The target was a DarT domain-containing protein from Betaproteobacteria.

Target sequence: MTVNENILDDCAKRGITRLCHFTPSRNLIHVLASGYLKDRQTLSMEARDEVNPTDAYRRDGHLDKICCSVEYPNGYYLDIVTKKELIFLDWVILFIDPVVLWSPGTLFCQRNAAAENGSLIADGWPGYESMFAARVQGAGGRVFRRHATHLSCSPTDLQAEVLVRGPIPIEAIQGMAMLTERQASTERARWDTLGLAPPKVPMVVAPDLFDKISLTNHIWTGRRPIETAV

Starting minibinder sequence: GDDAEDRRIIRLIYDEVMMLLSAAAIIVERRGGRETLEALYEKIRRRGLARIAGDPRMQRLFNIAWRRAVAEQRRRRQ

The two are predicted to dock like this:
């Protein structure tokens, strides 16, 4: 297996322990039932009732990729999608094995992947390191900067993306986060109804990961959010 | 009024049932016939109705959503 040693070493240095992908929590039963977290291209080839809306807004042309973020979810994007789905959806954050960061085929973007019509997407060490640049140029003259207290594990632009070749096998999912204990109970009931064995990975309640303002403040002030095992 | 809220509730139930029935098909294929699809559908139906026992309005709305979801899943399997 060919691994990028520079990325591997930098992830260890920064304390990167995972990638995050968020999806409506009801879609979790499809992941458990099929054994895979599926990209948009795979879903369109298999069955449409399993389409995950988290990829609905992609304009980067990489339909075989699953959009992830480093260590913490993209709180800005999660805020947008949860407001659009006001009446119906709980969301789950899936924690994905960081090994994909130093594996071939992974793409990186120092900003949201749609920025500059996908032209900021790059592979390898240059793509990866660009996410942690001291300054990242944004739209409209905005500049994202790393202040001294910015969490080392988090990218400079909090909307930076990692595009992971799908499908991702369930074995690569090392945990999950939910907003409330009630949501966790609901998911367990769905698993039981379908005869699905509970996942053997940690499940946490972590409301700060679902709150754009709280998550941003944690990242900028160097404080990891609380995650409570359930 | 009430009719609009009933349609909203039916849609919510329909979406949940559709996701469960779709997952059931995947599970049955993976397990190689240990449990039939019809048996798993019936388990899903029974548990859904048990959660709303004692609420005739919700039972009626569930049954409407259930029949629609099953019909749609059968159409997709053809």
């Amino acid at each position: 297996m060919t691994v990028n040693e520079n990325i591997l070493d930098d992830c260890a240095k920064r304390g990167i322990t995972r990638l995050c992908h968020f999806t409506p929590s009801r879609n979790l039963i499809h992941v458990l039932a099929s054994g895979y977290l599926k990209d948009r291209q795979t879903l369109s080839m298999e069955a449409r009732d399993e389409v995950n809306p988290t990829d609905a807004y992609r304009r980067d042309g990489h339909l075989d990729k699953i959009c992830c973020s480093v260590e913490y979810p993209n709180g800005y994007y999660l805020d947008i999608v949860t407001k659009k789905e006001l009446i119906f959806l709980d969301w789950v954050i899936l924690f994905i094995d960081p090994v994909v960061l130093w594996s071939p085929g992974t793409l990186f973007c120092q900003r949201n992947a749609a920025a500059e019509n996908g032209s900021l997407i790059a592979d390898g060490w240059p793509g990866y390191e660009s996410m942690f640049a001291a300054r990242v140029q944004g739209a409209g003259g905005r500049v994202f900067r790393r202040h001294a207290t910015h969490l080392s594990c988090s990218p400079t632009d909090l909307q930076a993306e990692v595009l992971v070749r799908g499908p991702i096998p369930i074995e690569a999912i090392q945990g999950m986060a939910m907003l409330t204990e009630r949501q966790a109970s609901t998911e367990r009931a769905r698993w039981d109804t379908l005869g699905l064995a509970p996942p053997k990975v940690p499940m946490v309640v972590a409301p700060d990961l679902f709150d754009k303002i709280s998550l941003t403040n944690h990242i900028w002030t160097g404080r990891r959010p609380i995650e409570t095992a359930v | 009024g009430d009719d609009a809220e009933d349609r909203r509730i039916i849609r919510l139930i329909y979406d949940e049932v559709m996701m469960l029935l779709s997952a059931a098909a995947i599970i049955v294929e993976r397990r190689g016939g240990r449990e039939t699809l019809e048996a798993l559908y019936e388990k899903i139906r029974r548990r859904g109705l048990a959660r709303i026992a004692g609420d005739p309005r919700m039972q009626r709305l569930f049954n409407i959503a259930w029949r629609r979801a099953v019909a749609e899943q059968r159409r997709r399997r053809q």

All structures and outcomes described here were predicted by computation, and none was measured in an experiment.

## Mutant 1: R30V

R30V left predicted affinity about the same. In the binder's first helix, Arg30 had hydrogen bonded to the backbone of target Ala33, whereas valine only grazed Ala33 and Ser34. The binder shifted, and its second helix lost contacts with target Asp192 and Thr193, apparently at little net cost. The starting design remained the template, the best design so far and the basis for further swaps.

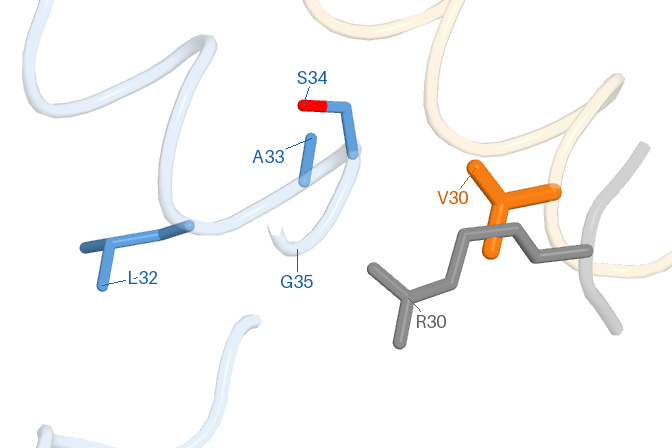
R30V near target Ala33 and Ser34, with the old side chain in gray, the new one in orange and target residues in blue. Here and below, any dashes link polar atoms that lie close in one sampled model; some don't hold up in repeat predictions, and the text doesn't count them.

## Mutant 2: L20V and I27Y

With L20V and I27Y, the binder was predicted to bind far more weakly. Its first-helix residues Leu20 and Ile27 had both rested on target Leu194, with Ile27 also reaching Ala33 and Leu196. The mutant could not be placed reliably. Valine may have left a gap in this hydrophobic patch, or tyrosine may have crowded it.

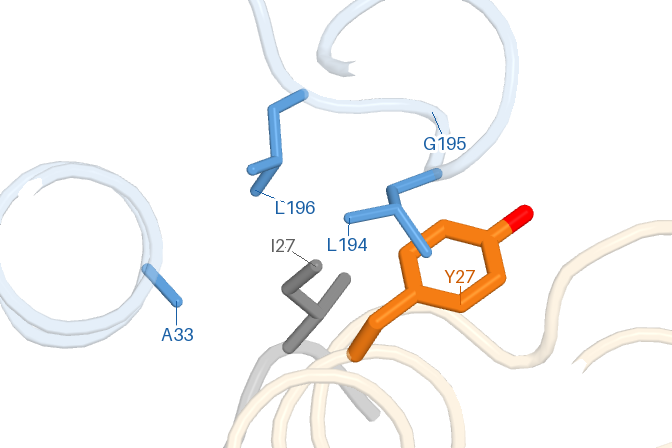
I27Y beside target Ala33, Leu194 and Leu196.

## Mutant 3: I26R and I44F

The pair I26R and I44F was predicted to weaken binding. Binder Ile26 had lain against target Ala33 and Ser34, and Ile44, in the second helix, against Thr193 and Leu194. No dependable binding mode emerged. Either the new charge or the larger ring could have disturbed this packing.

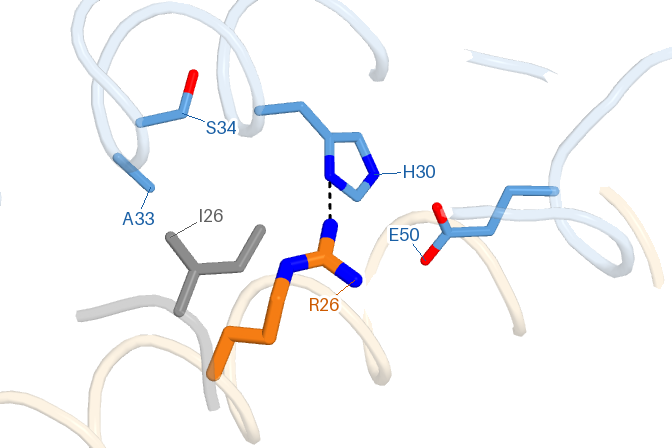
I26R with target His30, Ala33, Ser34 and Glu50.

## Mutant 4: E16I

Predicted affinity was lower with E16I. Glu16, in the binder's first helix, had formed a salt bridge with target Arg190, which isoleucine cannot do. Although the mutant's placement was uncertain, this single swap suggested that the charge pair helped anchor the helix.

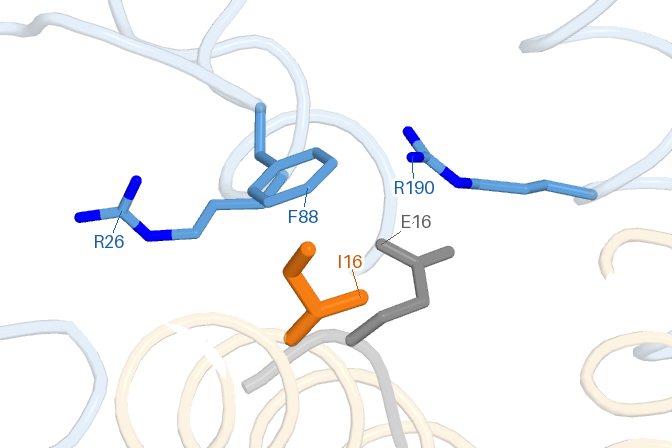
E16I near target Arg26, Phe88 and Arg190.

## Mutant 5: D15N and M19Q

The mutant carrying D15N and M19Q was inferior by the score. In the binder's first helix, Met19 had packed against target Arg26, which Asp15 only brushed. Losing either a flexible nonpolar chain or a negative charge near that arginine might have been costly, but the modelled complex was too uncertain to tell.

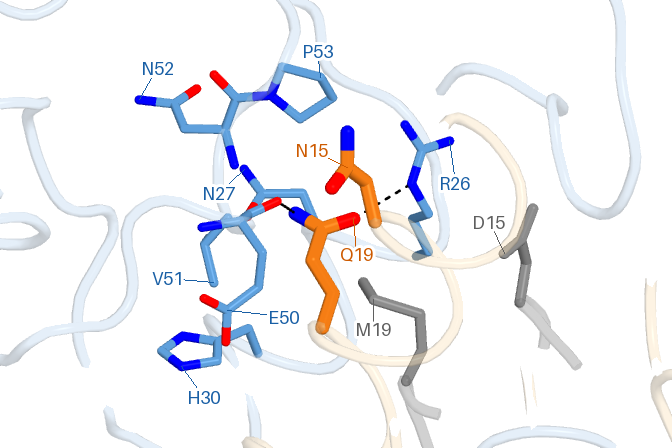
M19Q and D15N near target Arg26, Asn27 and His30.

## Mutant 6: R11F and R30W

R11F with R30W was predicted to bind worse. Binder Arg11 had made no lasting target contact, while Arg30 had bonded to the backbone of target Ala33. The mutant had no well-defined position. Since valine had been tolerated at position 30, tryptophan's bulk or the swap at position 11 seemed a likelier cause than the missing hydrogen bond.

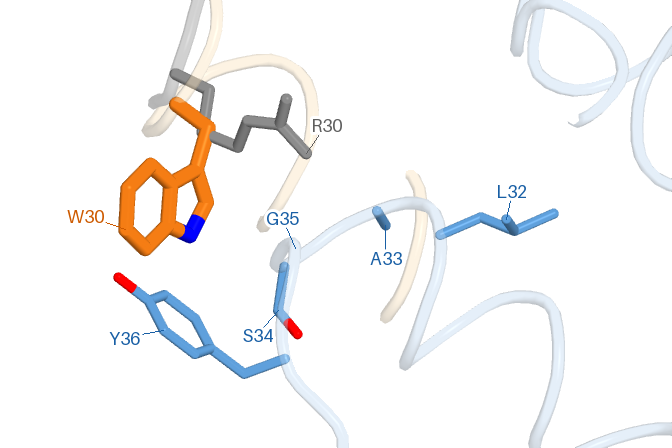
R30W, with the mutant laid onto the template's pose, near target Ala33, Ser34 and Tyr36.

## Mutant 7: L20I and Q73Y

Together, L20I and Q73Y were predicted to weaken binding greatly. Binder Leu20 had contacted target Leu194, whereas Gln73, in the third helix, had no steady partner. No reliable complex was obtained. Both mutants with a β-branched residue at position 20 had now fared badly, hinting that leucine's shape mattered, though neither isolated that swap.

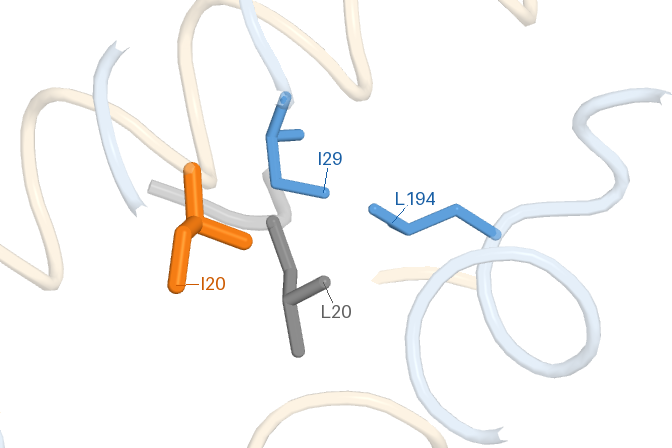
L20I beside target Ile29 and Leu194.

## Mutant 8: A23K

A23K gave a far lower predicted affinity. The methyl group of Ala23, in the binder's first helix, had sat against target Ile29. The mutant could not be positioned with confidence, plausibly because a long, charged side chain did not suit so close and nonpolar a contact. The starting design was still the template.

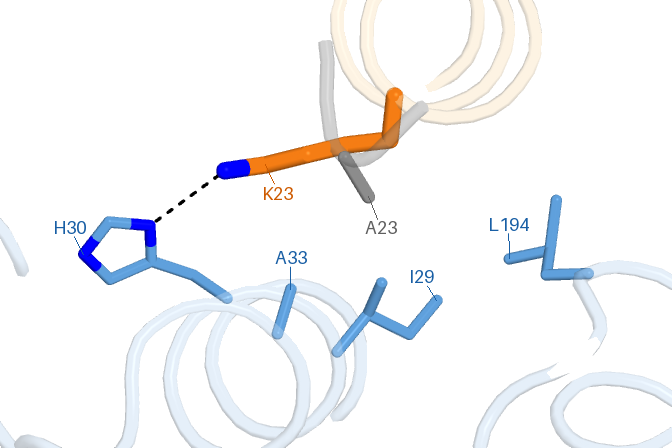
A23K among target Ile29, His30, Ala33 and Leu194.

## Mutant 9: D2S and R47K

With D2S and R47K, the binder was predicted to bind more tightly, and it became the template. In its second helix, Lys47 kept arginine's salt bridge to target Asp192 and its packing on Thr193, and added a hydrogen bond to the Asp192 backbone. Binder Arg51 gained a hydrogen bond to Thr193, while binder Lys43 lost contact there. Position 2, in a binder loop, had no steady contact before or after, so R47K was the likelier contributor, although it was not tested alone.

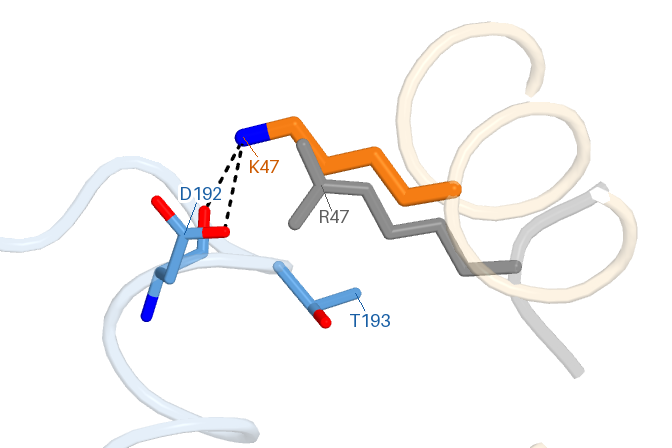
R47K beside target Asp192 and Thr193.

## Mutant 10: D3E

D3E was level with the template by the score and was not kept. Neither acidic side chain engaged the target from this position at the start of the binder's first helix.

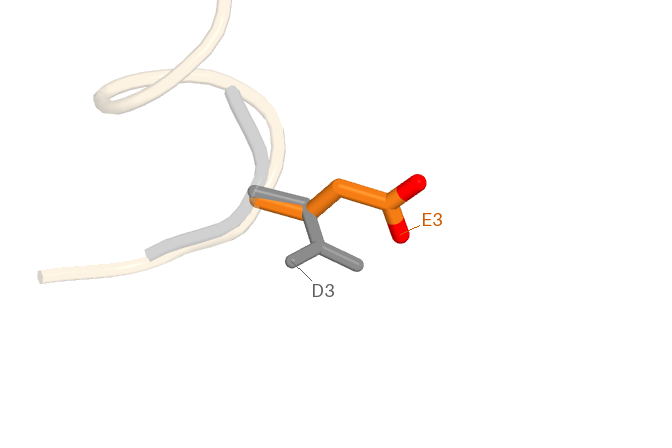
D3E, with no target residue close enough to be drawn.

## Mutant 11: M18Q and K47R

The combination of M18Q and K47R was far inferior by the score. Binder Gln18 skimmed target Glu50, where methionine had made no steady contact. The restored Arg47 lay against target Ala189, giving up lysine's contacts with Asp192 and Thr193. Binder Leu20 and Arg51 also lost their respective contacts with target Arg190 and Thr193. A looser hold on this target helix may explain the decline, but either swap could have contributed.

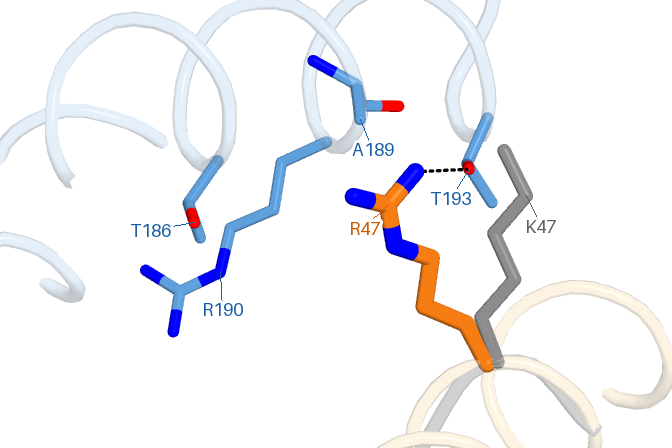
K47R near target Ala189, Arg190 and Thr193, with the template laid onto the new pose.

## Mutant 12: L40K and K47R

Predicted affinity was much lower with L40K and K47R. In the binder's second helix, Leu40 had scarcely reached target Leu194, whereas Lys40 hydrogen bonded to its backbone. Arg47 still touched target Thr193 but made neither of lysine's bonds to Asp192, and binder Leu20 again parted from target Arg190. New packing of binder Leu12 on target Phe88 and binder Ile26 on target Arg48 evidently did not compensate. Suspicion fell on K47R, the swap shared with the previous mutant.

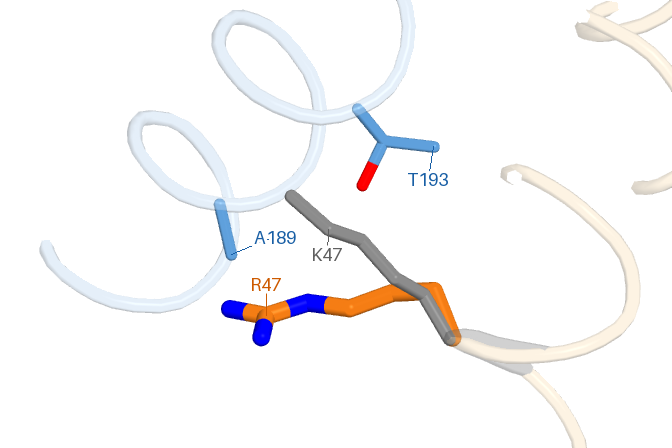
K47R near target Ala189 and Thr193, with the template laid onto the new pose.

## Mutant 13: R11H and R30E

R11H with R30E was predicted to bind far worse. Binder position 11 stayed out of the interface. Glu30 exchanged arginine's hydrogen bonds to the backbone of target Ala33 and Ser34 for one to His30 and a salt bridge with Lys38, but it also approached target Glu46. Repulsion between these acids may have contributed, as may the lost packing of binder Met19 on target Ile29 and binder Leu20 on target Leu194.

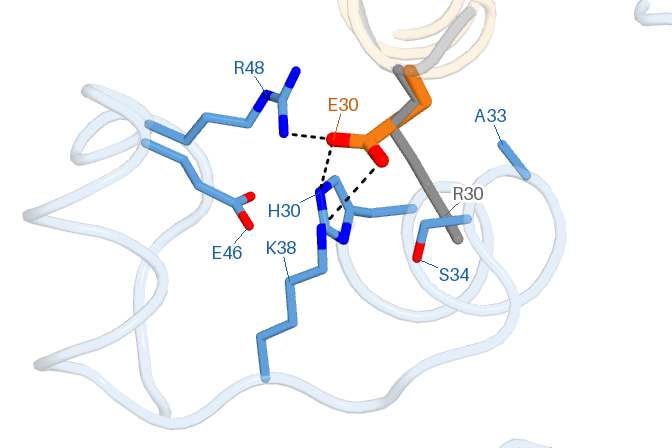
R30E near target His30, Ser34, Lys38 and Glu46, with the template laid onto the new pose.

## Mutant 14: L40K and G48L

Together, L40K and G48L were predicted to strengthen binding greatly, and both passed into the template. Binder Lys40 again replaced a glancing contact with a hydrogen bond to the backbone of target Leu194. Leu48 packed against target Thr193, where glycine had offered nothing, and may also have stabilized the binder's second helix. Binder Leu20 gained contact with target Thr193 and binder Ala23 with target Ile29, although Lys47 lost its salt bridge. Because Lys40 had formed the same bond in mutant 12, the gain probably depended on Leu48, on retaining Lys47, or on both.

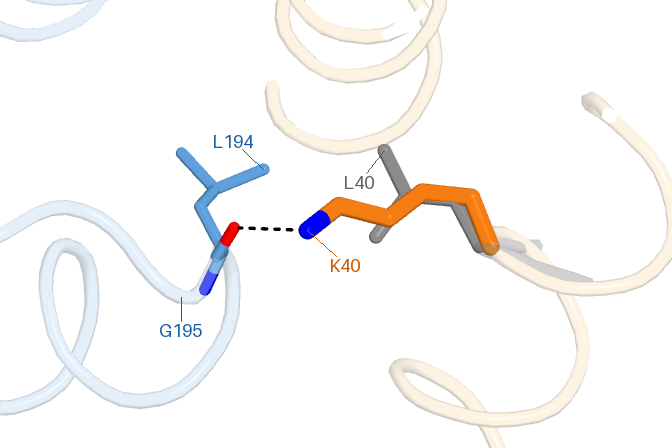
L40K beside target Leu194 and Gly195.

## Mutant 15: A25P

A25P was superior by the score and became the template. Neither alanine nor proline made steady target contact from this site in the binder's first helix. Elsewhere, binder Ile44 gained packing on target Leu194, and binder Leu20 left target Thr193. Proline often bends a helix and may have adjusted the fit, but the contacts did not clearly explain the gain.

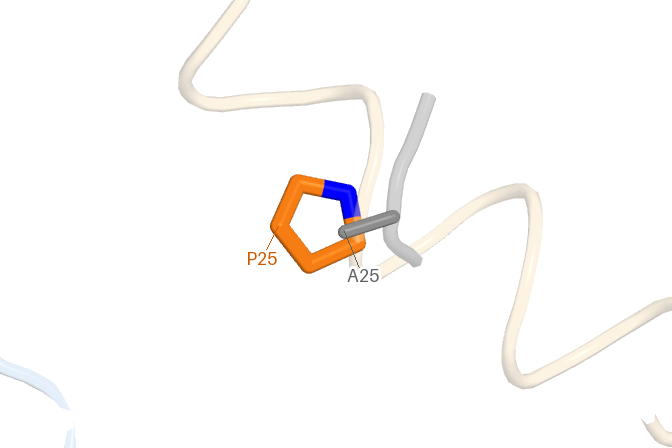
A25P, with no target residue near enough to be shown.

## Mutant 16: A23Q

The A23Q mutant was predicted to bind more weakly. Binder Gln23 kept alanine's contacts with target Ile29 and Leu194, reached Ala33 and hydrogen bonded to His30. However, binder Ser22 and Ile26 lost their own contacts with that histidine, and the salt bridge to target Asp192 passed from binder Arg51 to Lys47. The larger side chain seemed to gain contacts at its neighbours' expense, which, together with A23K, argued for keeping this position small.

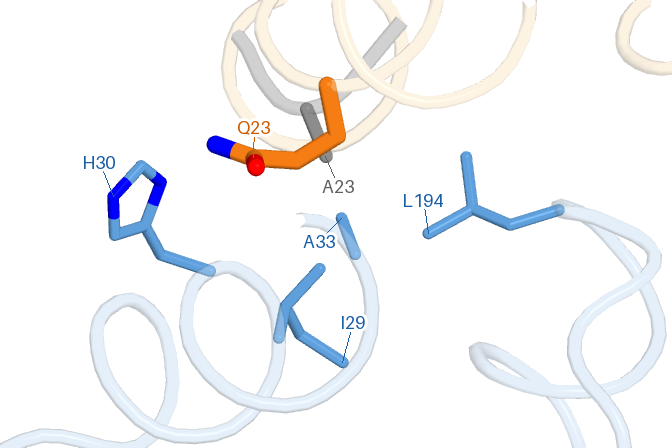
A23Q among target Ile29, His30, Ala33 and Leu194.

## Mutant 17: R30M and R51H

Predicted affinity was essentially unchanged by R30M and R51H, and the template was retained. Binder Met30 only brushed target Ala33 and Ser34, whose backbone arginine had bonded. In the second helix, His51 made none of arginine's bonds to target Ala189, Asp192 and Thr193. The contacts did not explain why these losses cost so little, although polar bonds often add little when water can replace them.

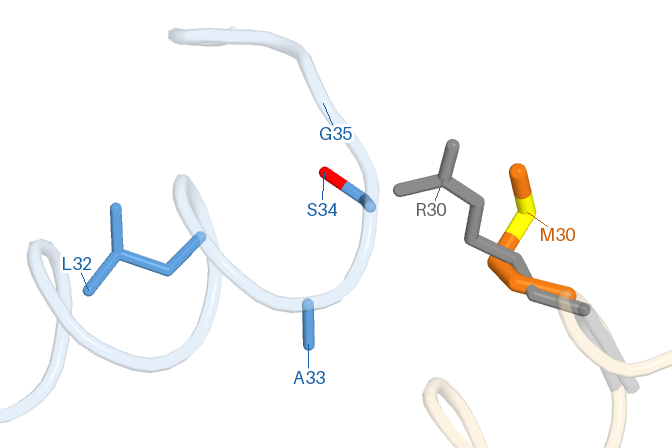
R30M near target Ala33, Ser34 and Gly35.

## The resulting design and the target's preferences

The best design overall was mutant 15, which carried D2S, A25P, L40K, R47K and G48L. Its interface was modelled with confidence, and it was predicted to bind far better than the starting design.

Final sequence: GSDAEDRRIIRLIYDEVMMLLSAAPIIVERRGGRETLEAKYEKIRRKLLARIAGDPRMQRLFNIAWRRAVAEQRRRRQ

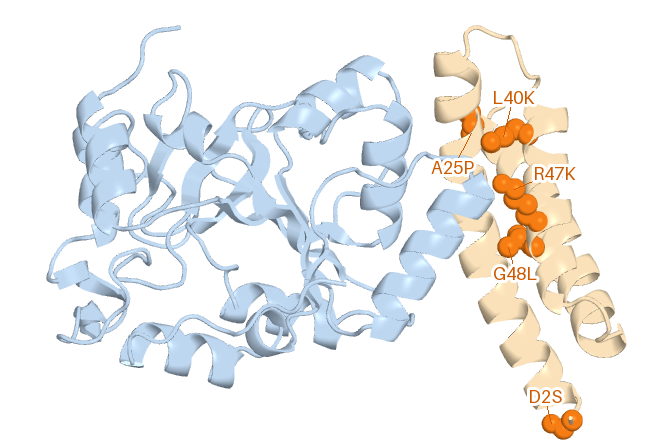
The whole final complex, with the target in pale blue, the binder in pale orange and side chains that differ from the start as orange spheres.

The predictions favored a first helix that laid aliphatic side chains over target Ile29, Ala33, Leu194 and Leu196. Binder Met19, Leu20, Ile26 and Ile27 supplied this packing around a small Ala23, while Glu16 paired with target Arg190 and Ser22 bonded to target His30. Single swaps supported the acid at position 16 and the small residue at 23, whereas the evidence for the larger hydrophobic residues came from paired swaps.

In the binder's second helix, the predictions favored Ile44 and Leu48 against target Thr193, with Lys40 and Lys47 donating hydrogen bonds to the backbone of target Leu194 and Asp192, respectively. Binder Pro25 appeared to help indirectly from the first helix, and Arg30 and Arg51 seemed replaceable despite their bonds.

The predictions argued against enlarging binder position 23 or removing the charge at 16. Less certainly, because the swaps came in pairs, they also disfavored β-branching at 20, polar or aromatic replacements in the aliphatic patch, glutamate or tryptophan at 30, and a return to arginine at 47.